Q: The target is spore coat protein from Anaeromicrobium: MDHAYKNAKTQIMMYAFLDESRKKEELLINKIQLYVSFIKEKEVKSYLKQMIKTSREHINLCTDMMIKLNLE

The starting antibody Fv is: VH: QVQLQQSGAELVKPGASVKLSCTPSGFTFTNYLIQWVKQRPEQGLEWIGRINFENGNAKYDPKFQGKATITADTSSNTAYLQLSSLTSEDTAVYYCASGDDSGGRAGSFAYWGQGTTVTVSS VL: DIEMTQSPSSLGVSVGEKVTMSCKSSQNLSQNPKSPGRLAWYQQKPGQSPKLLIYWASNRASGVPDRFTGTGSGTDFTLTISSVKAEDLAVYYCQQLLSARLTFGAGTKLELK

Structure prediction before any mutation:
């Protein structure tokens, strides 16, 4: 049980970081979606769409880490 | 290459208990979640519960509360499923499974053991 | 509790056919509106352990052929095999990974004609 409880402050900070990370990914997706329709360059547009896909997956990664760390 | 090695088949009497084991082989896992799944003959998959190896925290499907006890021994890198008060309904194949530490698959069942058959007969 | 409903329960096909099967959940499987649904697909061949095919609704697991495609979001999910091979004879299960109590669908059995 040592790893699960180093102190309550550490667990609160890990939860806050992971939850805030999910929110930051949401904001990034929203920003990219606003600008992608204005981008003419095919290569740049494709890259931005890939960034959206990666950001969507990062949200679930944060959730999986919270489950692993027993923070939910 | 990671494999989950499970203990051998069990033939047991009603009312008894049985303890099944699941040991990763190949090299030490960094994913700390081991899942247990029940499959009765010619039926679907039922999630029993899981354990976090690092902290010993277990979670159960309410259907298996009181029936199943999931534990782990970090020194032997082995998870255990104990089934109590066995009845014919407990006759099944029992699988252990684990997620992959990379790519957000910690909750999905990327690796499966070979299964342990438990037969409860009078 | 999240119920998972798979259809059809069984399906007969010929080699080379395109196959689709459905998995529906009683609740939206996206924890966050921007994230992929927390839904996995497994293949279980006769006499074998289940094998992970798809995680997060549409991501193929390592070593899974590209003829297997997961699609869908929210409550409605589909597994597609673009050109069935004889080796694809199996039962296919979906699983939700949203709630702490994990649940599987009842399975779709794929049979060759």
């Amino acid at each position: 049980m040592d790893h699960a409880y180093k102190n309550a402050k550490t667990q609160i900070m890990m939860y806050a970081f992971l939850d805030e990370s999910r929110k930051k990914e949401e904001l990034l997706i929203n920003k990219i979606q606003l600008y992608v329709s204005f981008i003419k360059e095919k290569e740049v547009k494709s890259y931005l769409k890939q960034m959206i896909k990666t950001s969507r997956e990062h949200i679930n990664l944060c959730t999986d880490m919270m489950i692993k760390l027993n923070l939910e | 290459q990671v494999q989950l090695q499970q203990s051998g088949a069990e033939l047991v009497k009603p009312g008894a208990s049985v303890k099944l084991s699941c040991t990763p082989s190949g090299f030490t896992f960094t994913n700390y979640l081991i899942q247990w799944v029940k499959q009765r003959p010619e039926q679907g998959l039922e999630w029993i519960g899981r354990i976090n190896f690092e902290n010993g925290n277990a979670k159960y499907d309410p259907k298996f509360q009181g029936k199943a006890t999931i534990t782990a021994d970090t020194s032997s890198n082995t998870a255990y499923l104990q089934l109590s008060s066995l009845t014919s309904e407990d006759t099944a194949v029992y699988y252990c499974a684990s997620g992959d530490d990379s790519g957000g698959r910690a909750g999905s069942f990327a690796y499966w053991g070979q299964g342990t058959t438990v037969t409860v007969s009078s | 509790d999240i119920e998972m409903t798979q259809s059809p329960s069984s399906l007969g096909v010929s080699v080379g056919e395109k196959v689709t099967m459905s998995c529906k959940s009683s609740q939206n499987l996206s924890q966050n509106p921007k994230s992929p649904g927390r839904l996995a697909w497994y293949q279980q061949k006769p006499g074998q352990s289940p094998k992970l095919l798809i995680y997060w609704a549409s991501n193929r697991a390592s070593g899974v052929p590209d003829r297997f495609t997961g699609t869908g979001s929210g409550t409605d999910f589909t597994l597609t095999i673009s050109s069935v091979k004889a080796e694809d004879l199996a039962v296919y299960y979906c699983q939700q990974l949203l709630s702490a109590r994990l649940t599987f669908g009842a399975g779709t059995k794929l049979e060759l004609k």

A: All structures and binding effects here are computed estimates, untested by experiment.

Q: Numbering sequentially along each chain, the antibody's heavy-chain (HC) Leu33 grazes target Ile67 and Lys68, and its light-chain (LC) Asn59 hydrogen-bonds to target Glu57. How does HC p.Leu33Tyr with LC p.Asn59Leu change affinity?

A: Probably lowers it. No reliable pose emerges. Leucine cannot keep that hydrogen bond, but either swap could be responsible.

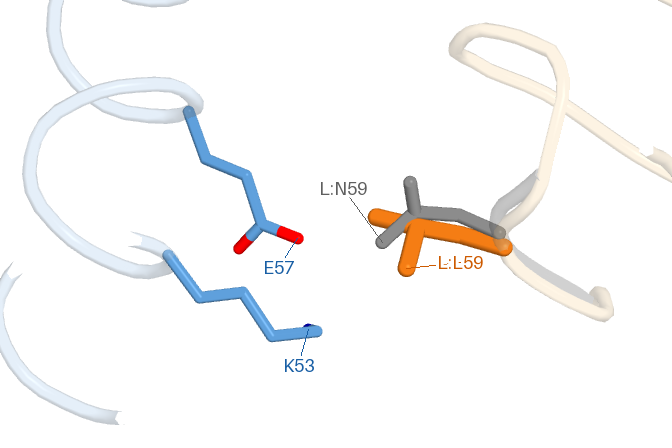
LC p.Asn59Leu overlaid on the earlier pose near target Lys53 and Glu57, with the old side chain gray, the new orange and target residues blue. Dashes in these pictures mark polar contacts in a single prediction; the text counts only contacts that most of the models share.

Q: Does HC p.Leu33Phe with HC p.Gly56Leu improve affinity? The glycine, in CDR-H2, has no lasting target contact.

A: No, predicted affinity drops. The pose is uncertain, and either larger side chain might crowd its surroundings.

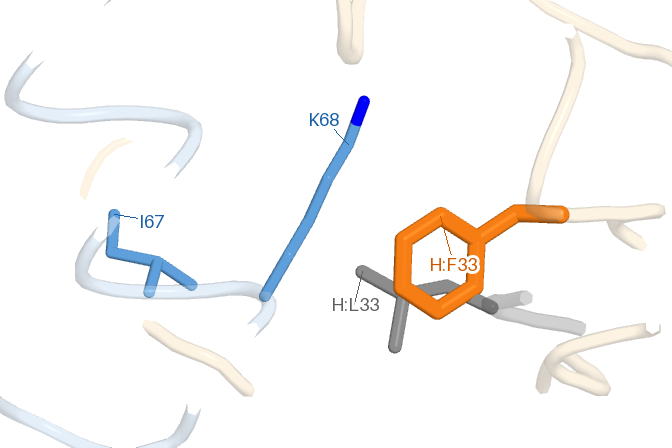
HC p.Leu33Phe beside target Ile67 and Lys68.

Q: In CDR-L1, LC Ser35 rests against target Ile59. Which direction does binding move with LC p.Ser35Phe?

A: Downward, by prediction. With no dependable pose, I can only infer that the ring needs too much room.

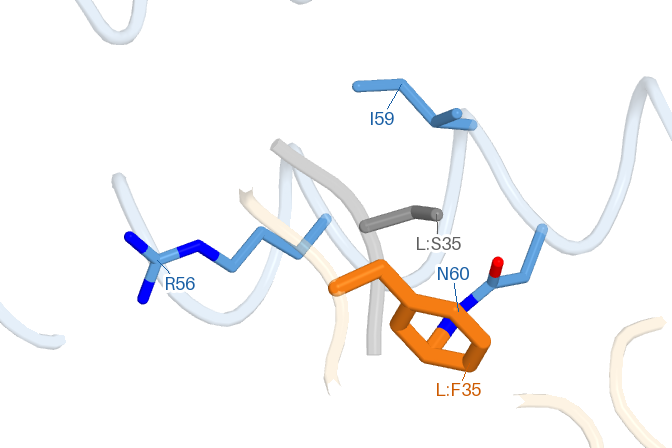
LC p.Ser35Phe with target Arg56, Ile59 and Asn60.

Q: HC Arg50 in CDR-H2 brushes target Ile67. How does HC p.Arg50Leu change affinity?

A: Probably lowers it. The mutant has no convincing pose, and so faint a contact hardly explains the loss.

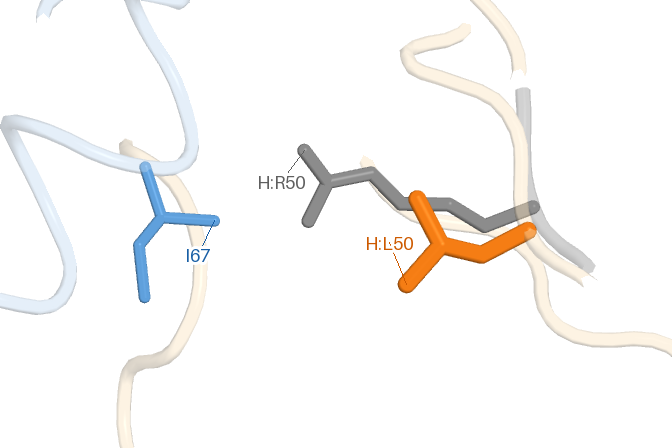
HC p.Arg50Leu overlaid on the earlier pose near target Ile67.

Q: HC Gly107 in CDR-H3 just reaches target Asp64. Does HC p.Gly107Thr improve affinity?

A: Yes, predicted affinity improves greatly, making this mutant the current lead. Threonine hydrogen-bonds to target Asp64 and packs against it and Ile67. Its hydroxyl and methyl groups seem to suit this half-polar, half-greasy patch. HC Ala106 adds a backbone bond to the same aspartate, though a few LC contacts go.

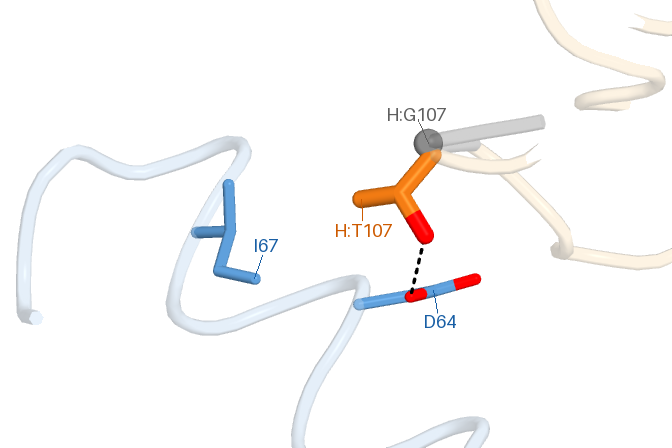
HC p.Gly107Thr with target Asp64 and Ile67.

Q: LC Ser30 in CDR-L1 has no regular partner on the target. Which way does binding move with LC p.Ser30Gln?

A: Upward in the model, so the swap joins the current lead. Glutamine finds no steady partner either, so contacts leave the gain unexplained.

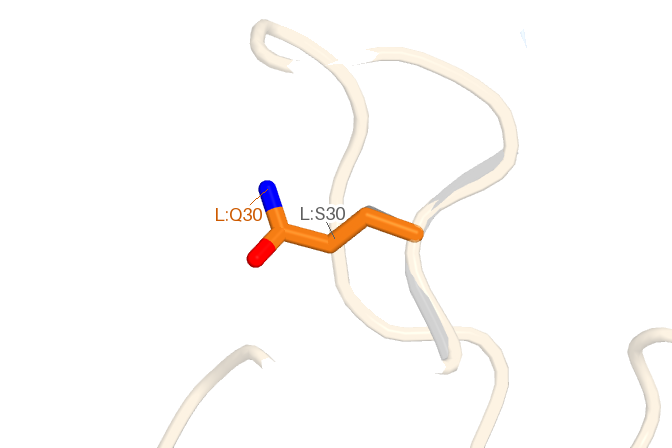
LC p.Ser30Gln, with no target residue near enough to show.

Q: HC Asn31 in CDR-H1 skims target Lys68, and LC Gly37 skims target Asn60. How does HC p.Asn31Trp with LC p.Gly37Thr change affinity?

A: Probably lowers it sharply, leaving no trustworthy pose. Tryptophan's bulk or the loss of glycine's flexibility could be the cause.

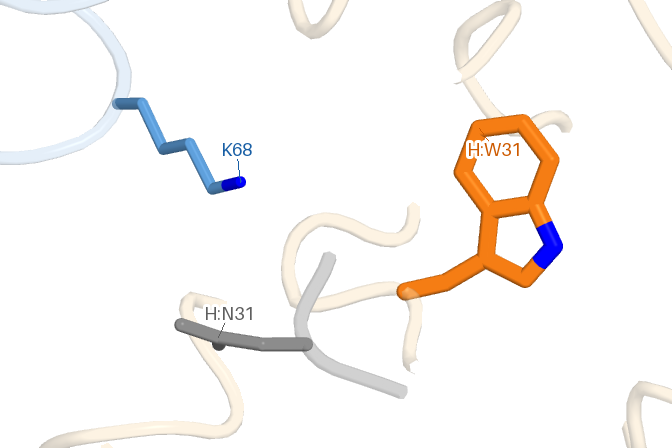
HC p.Asn31Trp overlaid on the earlier pose near target Lys68.

Q: HC Arg105 lightly touches target Leu61 and Asp64. LC Arg38 salt-bridges that aspartate, bonds to target Asn60's backbone and packs against Asn60 and Thr63. Does HC p.Arg105Met with LC p.Arg38Lys improve affinity?

A: No, predicted affinity drops steeply, and the pose is unresolved. Lysine keeps the charge but lacks arginine's branched hydrogen-bonding group, while methionine removes a charge near the aspartate. Either could matter.

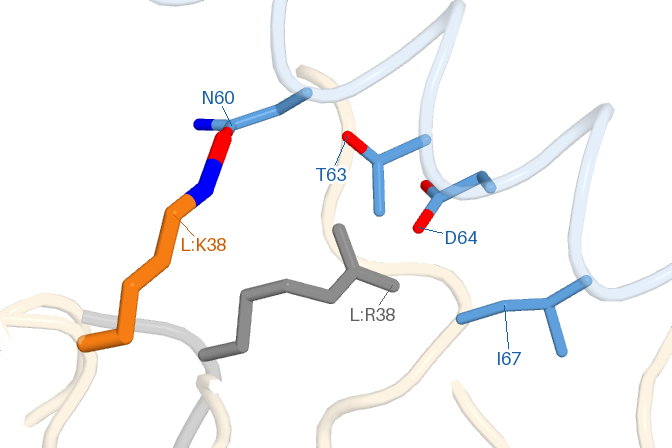
LC p.Arg38Lys with target Asn60, Thr63, Asp64 and Ile67.

Q: LC Pro36 lies against target Arg56 and Asn60, with a backbone bond to the latter. Where does binding move with LC p.Pro36Leu?

A: Nowhere much, by prediction, so the current lead stands. Leucine keeps the backbone bond and shifts some packing from target Asn60 to Glu57, apparently an even trade.

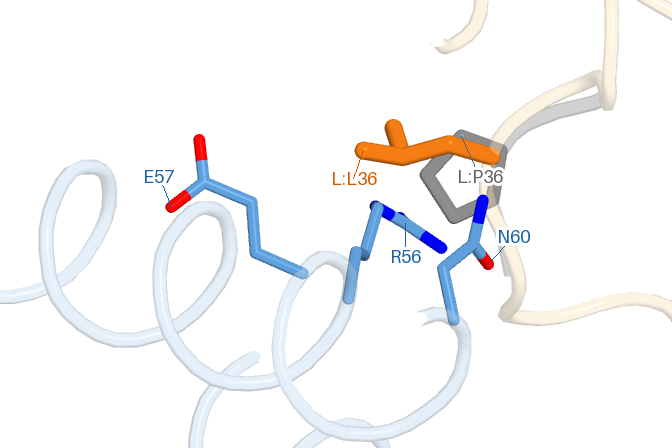
LC p.Pro36Leu with target Arg56, Glu57 and Asn60.

Q: LC Asn32 nestles against target Glu26 and Ile59. How does LC p.Asn32Thr change affinity?

A: Probably leaves it about unchanged, so asparagine stays. Threonine gains a hydrogen bond to target Glu26 but gives up Ile59, and these may cancel.

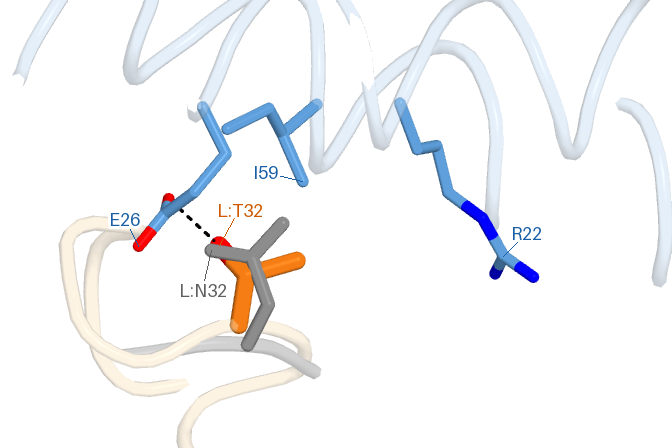
LC p.Asn32Thr with target Arg22, Glu26 and Ile59.

Q: Could you tell me whether LC p.Ser35Gln, at the serine touching target Ile59, improves affinity?

A: No, modeled affinity falls a long way. Glutamine keeps that contact and even hydrogen-bonds to target Asn60, while LC Gln31 leaves target Arg22. The contacts don't explain so large a loss, though a longer side chain may strain the loop.

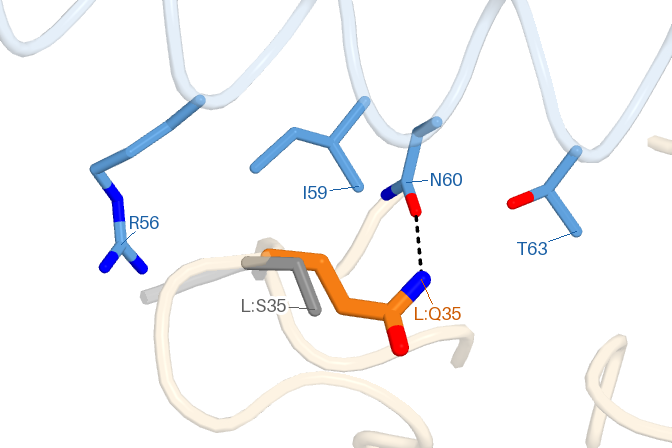
LC p.Ser35Gln with target Arg56, Ile59, Asn60 and Thr63.

Q: Which direction does binding move with HC p.Asn31Gln, where asparagine grazes target Lys68?

A: It is expected to stay flat, and the swap is not kept. A backbone hydrogen bond to that lysine appears, perhaps merely replacing one to water.

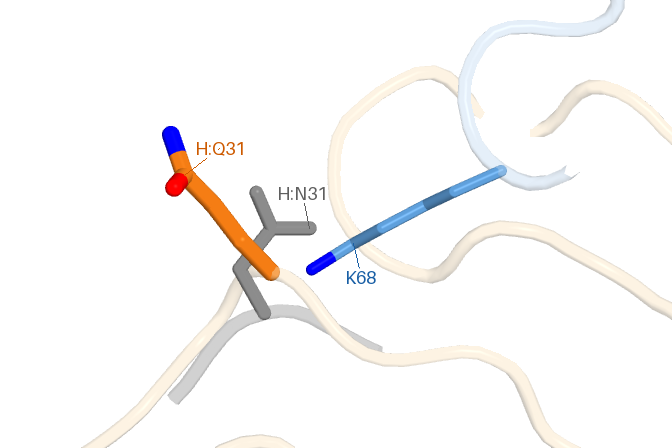
HC p.Asn31Gln beside target Lys68.

Q: HC Thr107 holds target Asp64 and Ile67, while LC Gln30 has no steady contact. How does HC p.Thr107Arg with LC p.Gln30Glu change affinity?

A: Probably lowers it greatly, with no credible pose. Arginine may be too long for threonine's niche despite the nearby acid, but the new glutamate could also contribute.

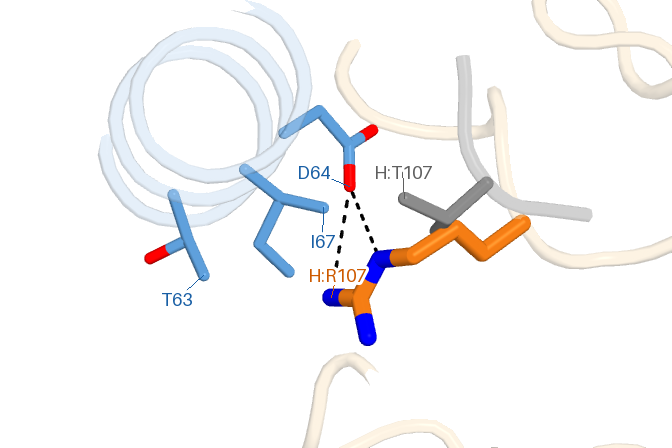
HC p.Thr107Arg with target Thr63, Asp64 and Ile67.

Q: In the current lead, HC Leu33 of CDR-H1 leans on target Lys68. Does HC p.Leu33Tyr alone improve affinity?

A: No, predicted affinity drops heavily, and the binder cannot be placed reliably. Every mutant with an aromatic ring here has fared worse, suggesting limited room.

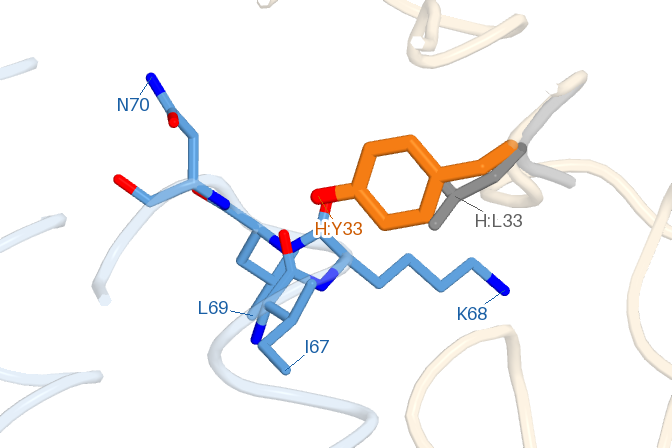
HC p.Leu33Tyr overlaid on the earlier pose near target Ile67 through Asn70.

Q: LC Gln31 touches target Arg22, and LC Pro36 still meets target Arg56 and Asn60. Which way does binding move with LC p.Gln31Arg plus LC p.Pro36Leu?

A: Upward, by prediction, and both enter the current lead. LC Arg31 salt-bridges target Glu72, despite sitting near the like charge of target Arg22. LC Leu36 packs against target Arg56 and Glu57 and keeps its backbone bond. Since leucine alone is neutral, arginine likely supplies the gain, possibly with leucine's help.

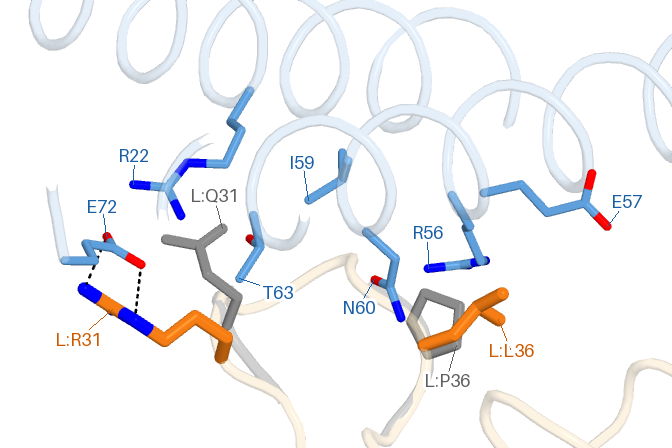
LC p.Gln31Arg and LC p.Pro36Leu with target residues including Arg22, Arg56, Glu57, Asn60 and Glu72.

Q: LC Ser35 still sits against target Ile59. How does LC p.Ser35Arg change affinity?

A: Probably lowers it severely, with no clear pose. Repulsion from target Arg56 is possible, but size better explains why phenylalanine, glutamine and arginine all do poorly.

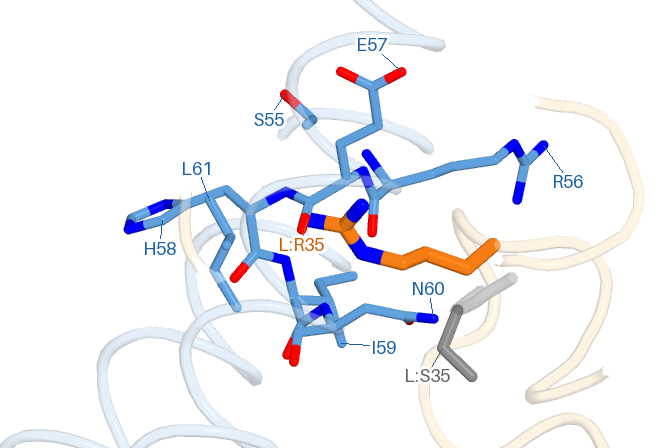
LC p.Ser35Arg overlaid on the earlier pose near target Ser55 through Leu61.

Q: LC Trp56 in CDR-L2 covers target Glu57, Asn60 and Leu61. Does LC p.Trp56Tyr improve affinity?

A: No, computed affinity drops sharply. Tyrosine hydrogen-bonds to target Asp64 but loses Leu61, and HC Asp101's salt bridge to target Lys68 disappears, along with two HC hydrogen bonds. The broader tryptophan ring may help seat both chains.

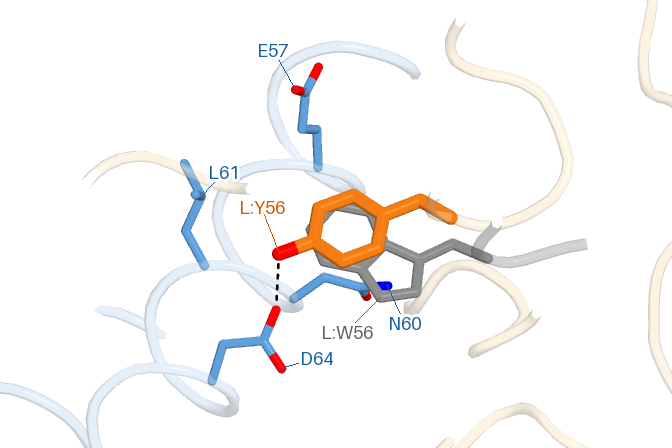
LC p.Trp56Tyr with target Glu57, Asn60, Leu61 and Asp64.

Q: HC Ser108 brushes target Asp64. LC Lys34 packs against target Glu26 and Ile29, hydrogen-bonds to target Asn30 and Gln33, and makes backbone bonds to target Glu26 and Arg56. Where does binding move with HC p.Ser108Phe plus LC p.Lys34Phe?

A: Far downward in the model. The pose shifts, HC Phe108 finds no stable contact, and LC Phe34 only skims target Glu26 and Asn30. Losing lysine's polar network is a plausible cause, though neither swap is seen alone.

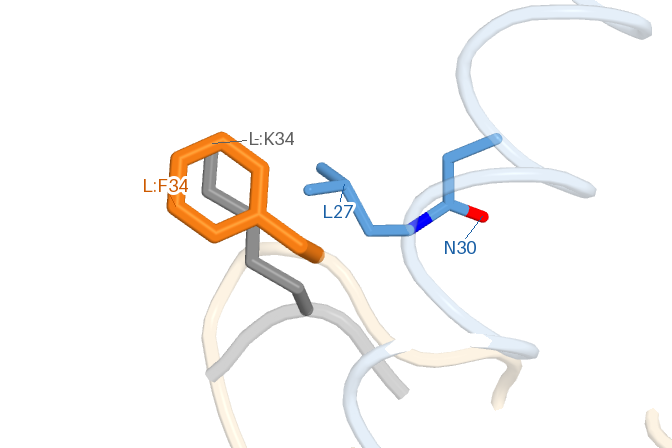
LC p.Lys34Phe near target Leu27 and Asn30, with the old binder overlaid on the new pose.

Q: Which design comes out best overall?

A: The one carrying HC p.Gly107Thr, LC p.Ser30Gln, LC p.Gln31Arg and LC p.Pro36Leu, predicted to bind far better than the start: VH: QVQLQQSGAELVKPGASVKLSCTPSGFTFTNYLIQWVKQRPEQGLEWIGRINFENGNAKYDPKFQGKATITADTSSNTAYLQLSSLTSEDTAVYYCASGDDSGGRATSFAYWGQGTTVTVSS VL: DIEMTQSPSSLGVSVGEKVTMSCKSSQNLQRNPKSLGRLAWYQQKPGQSPKLLIYWASNRASGVPDRFTGTGSGTDFTLTISSVKAEDLAVYYCQQLLSARLTFGAGTKLELK

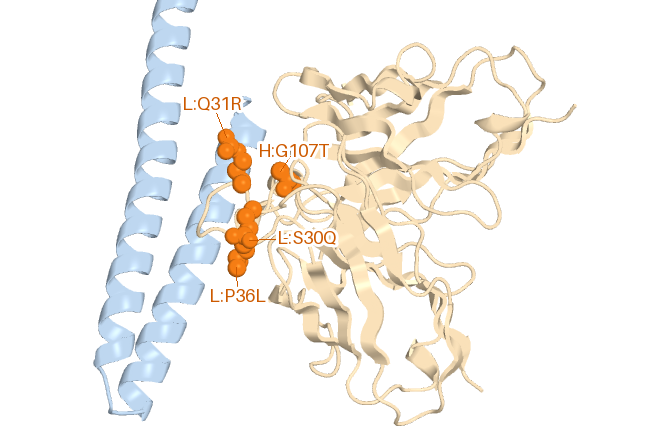
The final complex, with the target pale blue, the binder pale orange and side chains that differ from the start as orange spheres.

Q: What does this target want from a binder?

A: The predictions favor a grip along the target's helix from Arg56 to Lys68. That means a compact side chain that both bonds and packs at HC 107, tryptophan at LC 56, and salt bridges from LC Arg38 to target Asp64 and HC Asp101 to target Lys68. In CDR-L1, they favor LC Arg31 reaching target Glu72, LC Lys34 bonding to target Asn30 and Gln33, and, for unclear reasons, LC Gln30. LC 32 tolerates threonine, and LC 36 takes proline or leucine.

They argue against enlarging LC Ser35, putting aromatics at HC 33 or replacing HC Arg50 with leucine. An extra hydrogen bond alone is a poor guide, since several mutants gain one without any predicted benefit.